# Reshaping a minibinder against ribosomal protein bL9

The surface this binder covers is mostly one face of a helix, where hydrophobic side chains sit among lysines, along with neighbouring strands and loops. It belongs to large ribosomal subunit protein bL9 from Nitrospinota. The binder, an 87-residue minibinder, meets it with its second and third helices.

Target sequence: MKLLLLEEVEKLGHLGDEVEVRDGYGRNYLIPQGKAILATANNVKEFQHHKGIIQRKLKKLKGEAETQAEAIGKLRIQVSKKVGDQGKLFGSVTSQEIADLVEAQGVQIDRRKIQLSDPIKALGEFEVPLKLHPEVTAKIHVTVSAEEEPKADAEEETATSEQAETESA

Starting binder: RALTRRFERVLRRMSPKSPRYQILREVLMFFLRELEQKYQRAKQQSGGGSESTEELEKEYEEQIEIILDIFEEQIEKIEEEEEEAEQ

Predicted starting complex, target first:
Amino acid sequence: MKLLLLEEVEKLGHLGDEVEVRDGYGRNYLIPQGKAILATANNVKEFQHHKGIIQRKLKKLKGEAETQAEAIGKLRIQVSKKVGDQGKLFGSVTSQEIADLVEAQGVQIDRRKIQLSDPIKALGEFEVPLKLHPEVTAKIHVTVSAEEEPKADAEEETATSEQAETESA
Amino acid sequence: RALTRRFERVLRRMSPKSPRYQILREVLMFFLRELEQKYQRAKQQSGGGSESTEELEKEYEEQIEIILDIFEEQIEKIEEEEEEAEQ
């Protein structure tokens, strides 16, 4: 008799395989144990039809997550924060702020999927993981830079030269 | 626990005695068993560290939810087709 396996059966095959076994083995062991079902032409056709639909949907979901991960990986998130003594931030960069900045660049994300256990409290470049799918994790590139307060010194001469002269020229 | 309850609700919707639902239920079990085998293999390779095992279990549960979402969609399609056929 022909059967569809519902689990891996040693020396017979893997889950979802169509196998042929002795009638007694199938009827008295595999089927009653829930390890297989009868592989009639109609059952096999319908099983493969639904399996194919589900596989395509799973693949589509993963592919969409991969496309979104690629788009997110191209983003460059820039955060300017005020710094205190010795380069520590006043405040921190949270997952919510990162999500807001990513959405501002036109990519909608779920902030709960951002893998940031502690808010960022230092300057530098960070790769923040974003879980889009169980098998797909995007990397959000975040650059935390200091908001320069002594700009007034540069603004009197160089910042005025940089902003006003570039605009005038 | 919430996932177990959702799983049982999905199974209950596929309980009608029609052959379509019986085969769809077996397709669900096929994907869930395949996923469980993947999880057990990954768990063995990680060496049983509690933190990495917890992450693997979370991923496993998330994949179950995705599968259940897809199957609920398929059940809705079958229900729509049966309503049209009755007209």

All structures and binding outcomes here are computational predictions, and none comes from an assay. Each trial makes replacements in the baseline, the best design so far, and is compared with it.

## R20K and R33T

Do R20K and R33T help or hurt binding? Neither, the prediction says. Both sit in binder helix 2. R20 only grazes the target's E46, while R33 forms a salt bridge with its E7 and leans on L15. Neither new residue keeps a lasting contact, which suggests these interactions are dispensable.

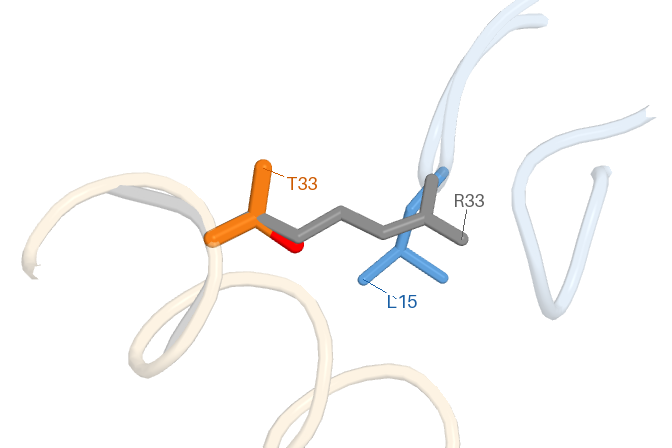
R33T beside target L15, with the old binder overlaid on the new pose: old side chain gray, new one orange, target residues blue. The close-ups each come from a single predicted structure, whose polar contacts are dashed; the text goes by what most predictions agree on, which may be fewer bonds.

## E73T and K77R

Do E73T and K77R leave the target bound more firmly? No, just as firmly in the model. In binder helix 3, threonine gives up E73's salt bridge to target K57, and R77 brings a positive charge near that lysine. The bridge appears to matter little.

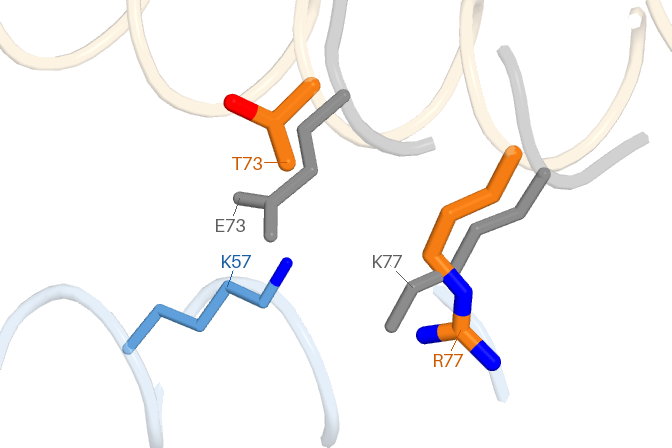
E73T and K77R near target K57.

## F31I and E73Y

Do F31I and E73Y improve binding? No, they make predicted binding worse. The binder's F31 ring spreads across target K51, I54, Q55 and L58, whereas isoleucine reaches only I54. Binder I67 picks up L58, but I23 loses target N43 and L24 loses H50. Y73 hardly meets target K57. Since losing that bridge was tolerated before, the missing ring is the likelier cause.

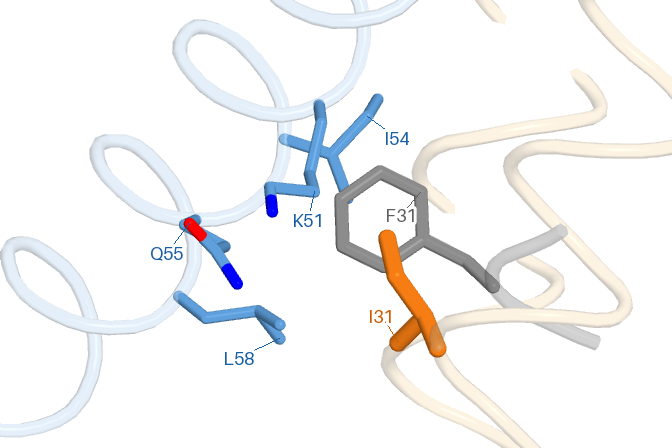
F31I with target K51, I54, Q55 and L58.

## L24I and F31Y

Do L24I and F31Y make the binder stick better? No, predicted binding is far worse, and the model cannot place the binder reliably. In the baseline, binder L24 rests on target H50 and F31 lies along the same helix. Isoleucine branches closer to the backbone, and tyrosine adds a hydroxyl that needs a polar partner. Either could disturb the fit.

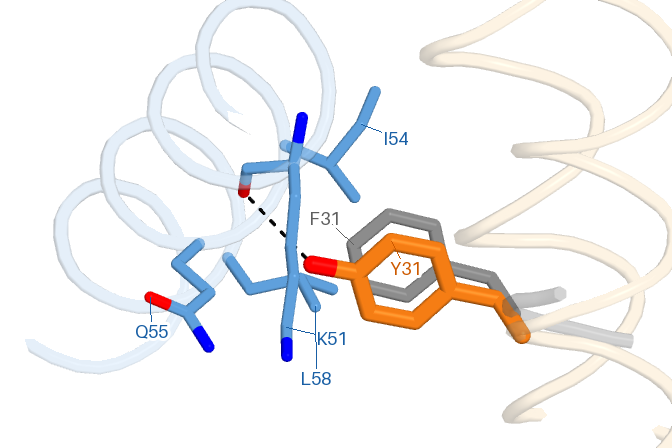
F31Y with target K51, I54, Q55 and L58.

## F30I and Q63K

Is the variant with F30I and Q63K a poorer binder? No, computed binding is comparable. In helix 2, I30 keeps the ring's contacts with target L15 and F47 but loses K51. In helix 3, K63 stays against target P134 and turns a hydrogen bond to E135 into a salt bridge. Binder K38 loses its own bridge to E135, so one lysine may simply stand in for another.

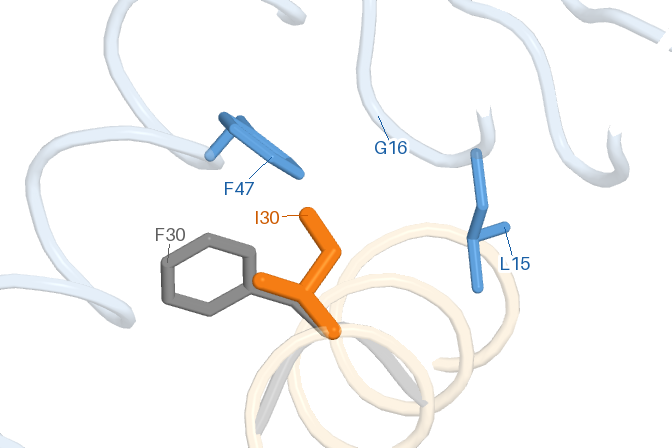
F30I with target L15, G16 and F47, the old binder overlaid on the new pose.

## E26K and E62R

What do E26K and E62R do to affinity? They lower predicted affinity sharply, leaving no dependable pose. In the baseline, binder E26 lies against target L6 and I37, and E62 pairs with target K131. Reversing both charges could put a lysine on a hydrophobic patch and turn an attraction into a repulsion, though their effects cannot be separated.

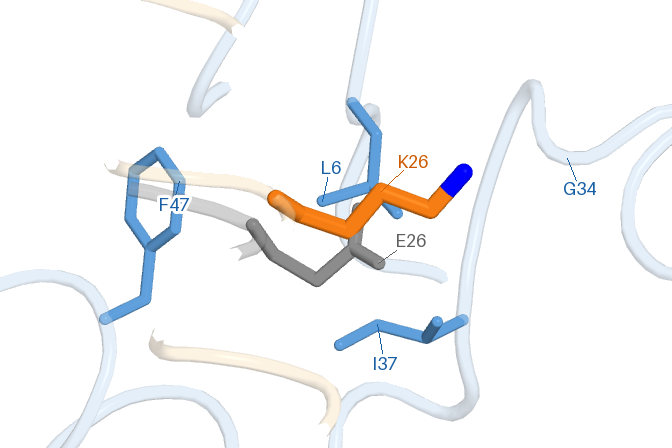
E26K with target L6, G34, I37 and F47.

## F30V and K38L

Do F30V and K38L help or hurt? They hurt predicted binding. Binder V30 touches target L15 and F47 but not K51, much as isoleucine did. L38, also in helix 2, loses the salt bridge to target E135, and this time no new lysine takes over. That loss, valine's smaller size or both may be responsible.

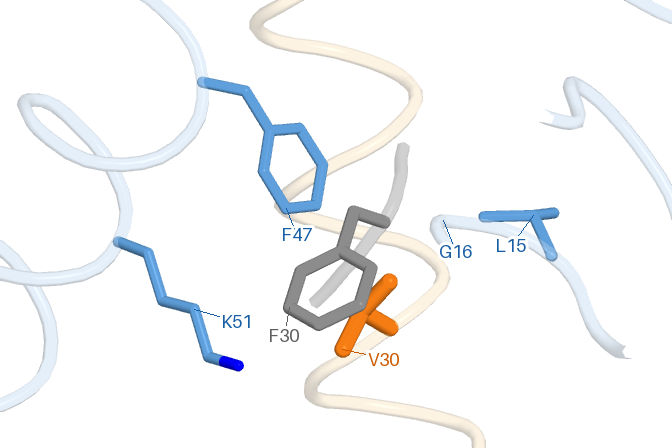
F30V with target L15, G16, F47 and K51.

## E26A and I70L

Is the target held more firmly with E26A and I70L? Yes, more firmly, according to the model. Binder A26 keeps target L6 and lets go of I37. In helix 3, L70 keeps target I54, K57 and L58 but leaves L61.

The contacts alone do not explain the gain. Alanine may spare the cost of holding a charge against hydrophobic residues, and both new residues generally favor helices. The pair is carried into the new baseline.

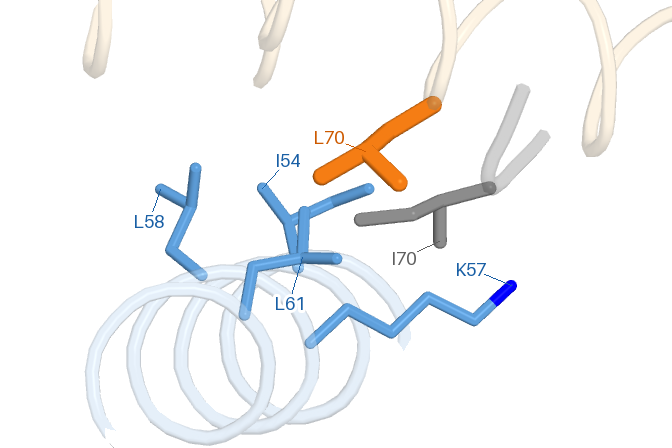
I70L with target I54, K57, L58 and L61.

## F30L and Q40R

Do F30L and Q40R improve binding? Yes, in the prediction. Binder L30 meets target L15 and K51, just as F30 does in the current baseline, and position 40, further along helix 2, stays out of contact. Elsewhere, binder Q63 gains a hydrogen bond to target E135, while E59 comes near that like charge. Leucine may fit more comfortably, but neither replacement can be credited alone. Both join the baseline.

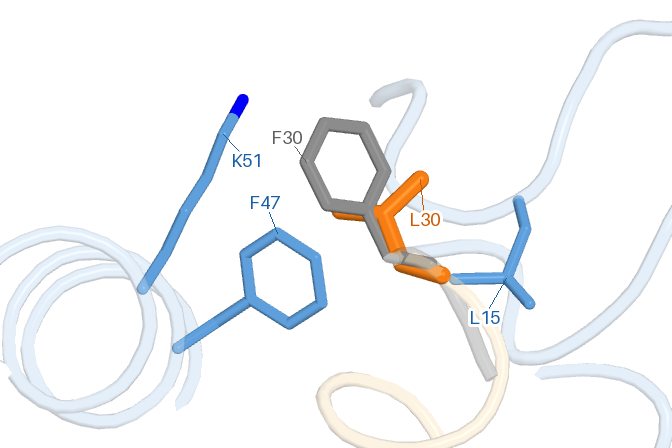
F30L with target L15, F47 and K51.

## Q44R and E59K

Does the binder stick better with Q44R and E59K? No, modelled binding stays roughly where it was. Binder position 44 has no lasting contact before or after. E59, in helix 3, rests on target P134 close to the negative E135. Lysine removes that like-charge pairing but only brushes P134.

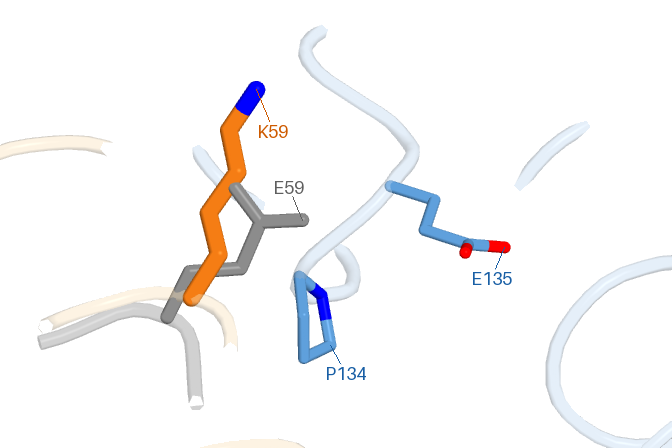
E59K beside target P134 and E135.

## S50R and E59K

Does pairing S50R with E59K weaken binding? No, predicted binding is comparable. Binder position 50, in helix 3, stays clear of the target. K59 now lies against both target P134 and E135, but forms no salt bridge.

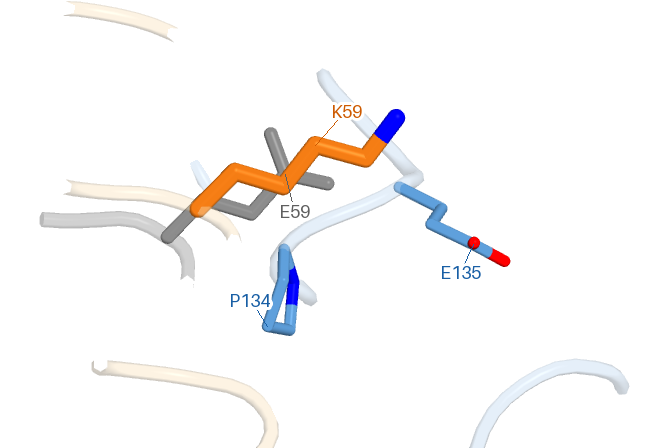
E59K with target P134 and E135.

## L3V and E59K

What do L3V and E59K do to affinity? Nothing meaningful; computed affinity holds steady. Binder position 3 sits in helix 1, off the interface, and K59 again just skims target P134. With each partner replacement tried, the charge at 59 seems unimportant.

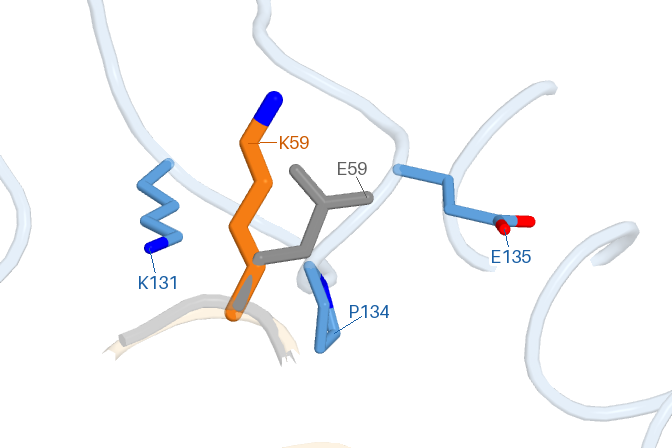
E59K with target K131, P134 and E135.

## I23M and V27H

Do I23M and V27H help or hurt? They hurt, the model predicts. In helix 2, M23 preserves the contacts with target I37, N43, E46 and F47. H27 keeps valine's contacts with target F47, H50 and K51, adds a hydrogen bond to the F47 backbone and reaches I54, which binder L70 loses. A bulkier, polar ring may crowd this spot, though methionine's flexibility could also carry a cost.

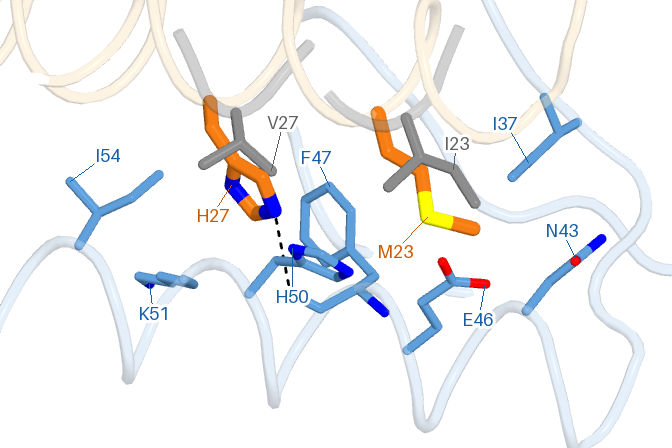
I23M and V27H with target I37, N43, E46, F47, H50, K51 and I54.

## Q45A and Q74E

Do Q45A and Q74E give a firmer hold? No, the predicted hold is about as firm. Binder position 45 remains out of contact. In helix 3, Q74 lightly touches the target helix, whereas E74 makes a hydrogen bond to H50 and a salt bridge to K57. Competition from water may cancel their benefit.

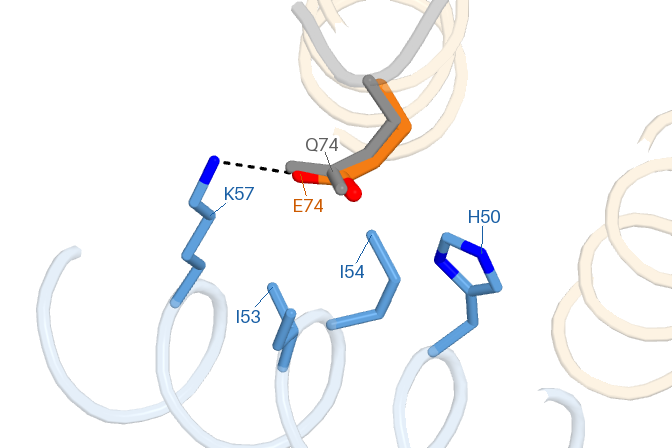
Q74E with target H50, I53, I54 and K57.

## L30T and Q63K

Do L30T and Q63K improve binding? No, computed binding gets worse. Binder L30 sits against target L15 and K51, but the small, polar threonine only grazes L15 and F47. K63 again takes over from binder K38 in bridging to target E135. That exchange was tolerated earlier, so the lost hydrophobic packing at 30 is the more probable cause.

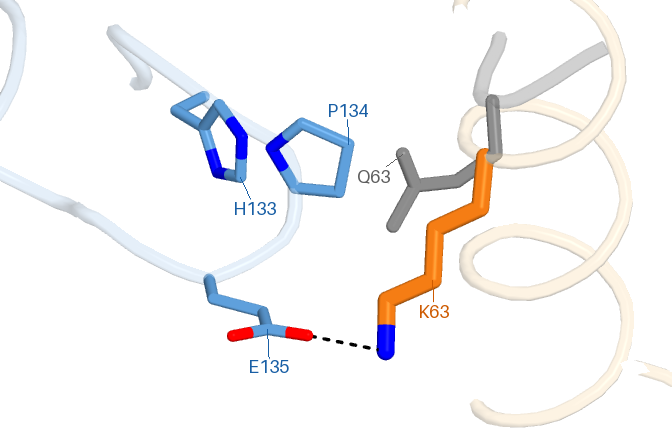
Q63K with target H133, P134 and E135.

## L30R and I66V

Do L30R and I66V make the binder stick better? No, they weaken predicted binding. Binder R30 keeps target L15 and hydrogen-bonds to its backbone, but brings a positive charge close to K51, whose side chain leucine had rested on. In helix 3, V66 still meets target P134. Repulsion is a plausible explanation, though the smaller valine may contribute.

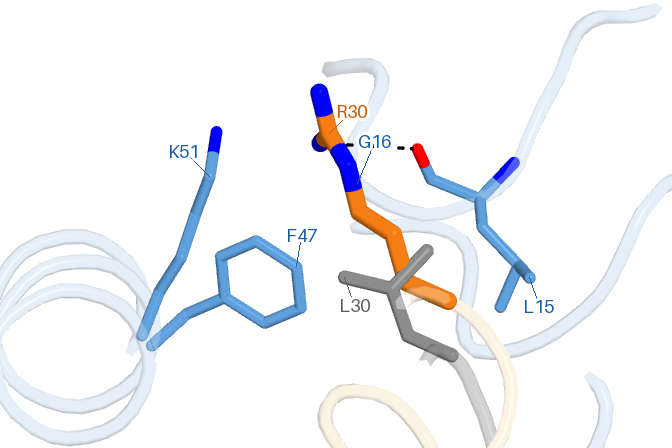
L30R with target L15, G16, F47 and K51.

## L70V and F71N

Is the variant with L70V and F71N a poorer binder? Yes, it is expected to bind more weakly. Binder V70 keeps target I54 and K57 but loses L58, and N71 gives up the ring's contact with I54. Helix 3 appears to resettle: its I66 reaches target L61, I67 reaches I54, E59 leaves P134 and E135, and E62 switches from K131 to K113. These new contacts apparently cannot make up for the lost hydrophobic bulk.

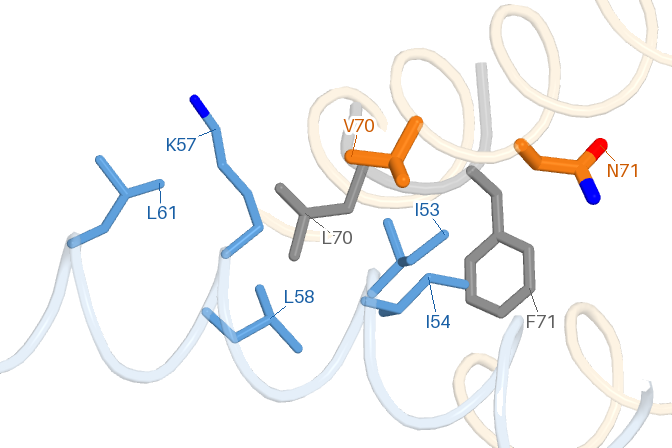
L70V and F71N with target I53, I54, K57, L58 and L61.

## The resulting design

The best design carries E26A, F30L, Q40R and I70L. It is predicted to bind far better than the starting binder, with a confidently modelled interface.

Final binder: RALTRRFERVLRRMSPKSPRYQILRAVLMLFLRELEQKYRRAKQQSGGGSESTEELEKEYEEQIEIILDLFEEQIEKIEEEEEEAEQ

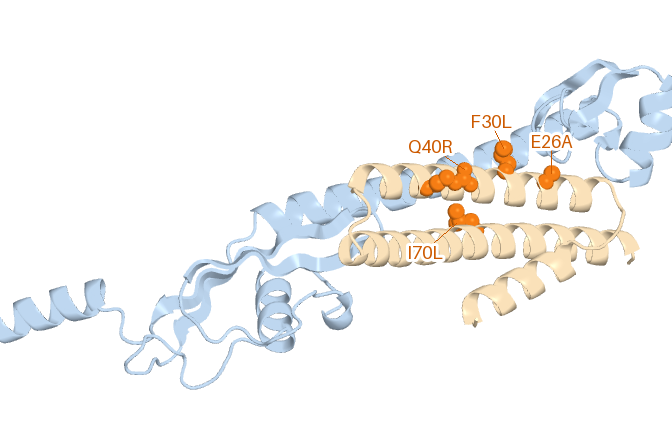
The final complex, with the target pale blue, the binder pale orange and side chains that differ from the start as orange spheres.

## What this target wants

The predictions favor hydrophobic coverage of the target helix from F47 to L58. In binder helix 2, that means I23, L24, a compact V27 and phenylalanine at 31, with alanine at 26 facing target L6 and leucine at 30 between target L15 and K51. In helix 3, they favor L70 and F71 around target I54, with I66 against P134.

Polar contacts look more negotiable. Binder positions 33, 59, 73 and 74 tolerate change, although the best design retains the salt bridges from its E62 to target K131 and its K38 to target E135.

Because replacements came in pairs, the warnings are inferences. The predictions argue against small, polar or positive side chains at binder position 30, isoleucine or tyrosine at 31, histidine at 27, shrinking 70 and 71 together, and reversing the charges at 26 and 62 together. They favor well-fitted hydrophobic side chains over extra hydrogen bonds and salt bridges.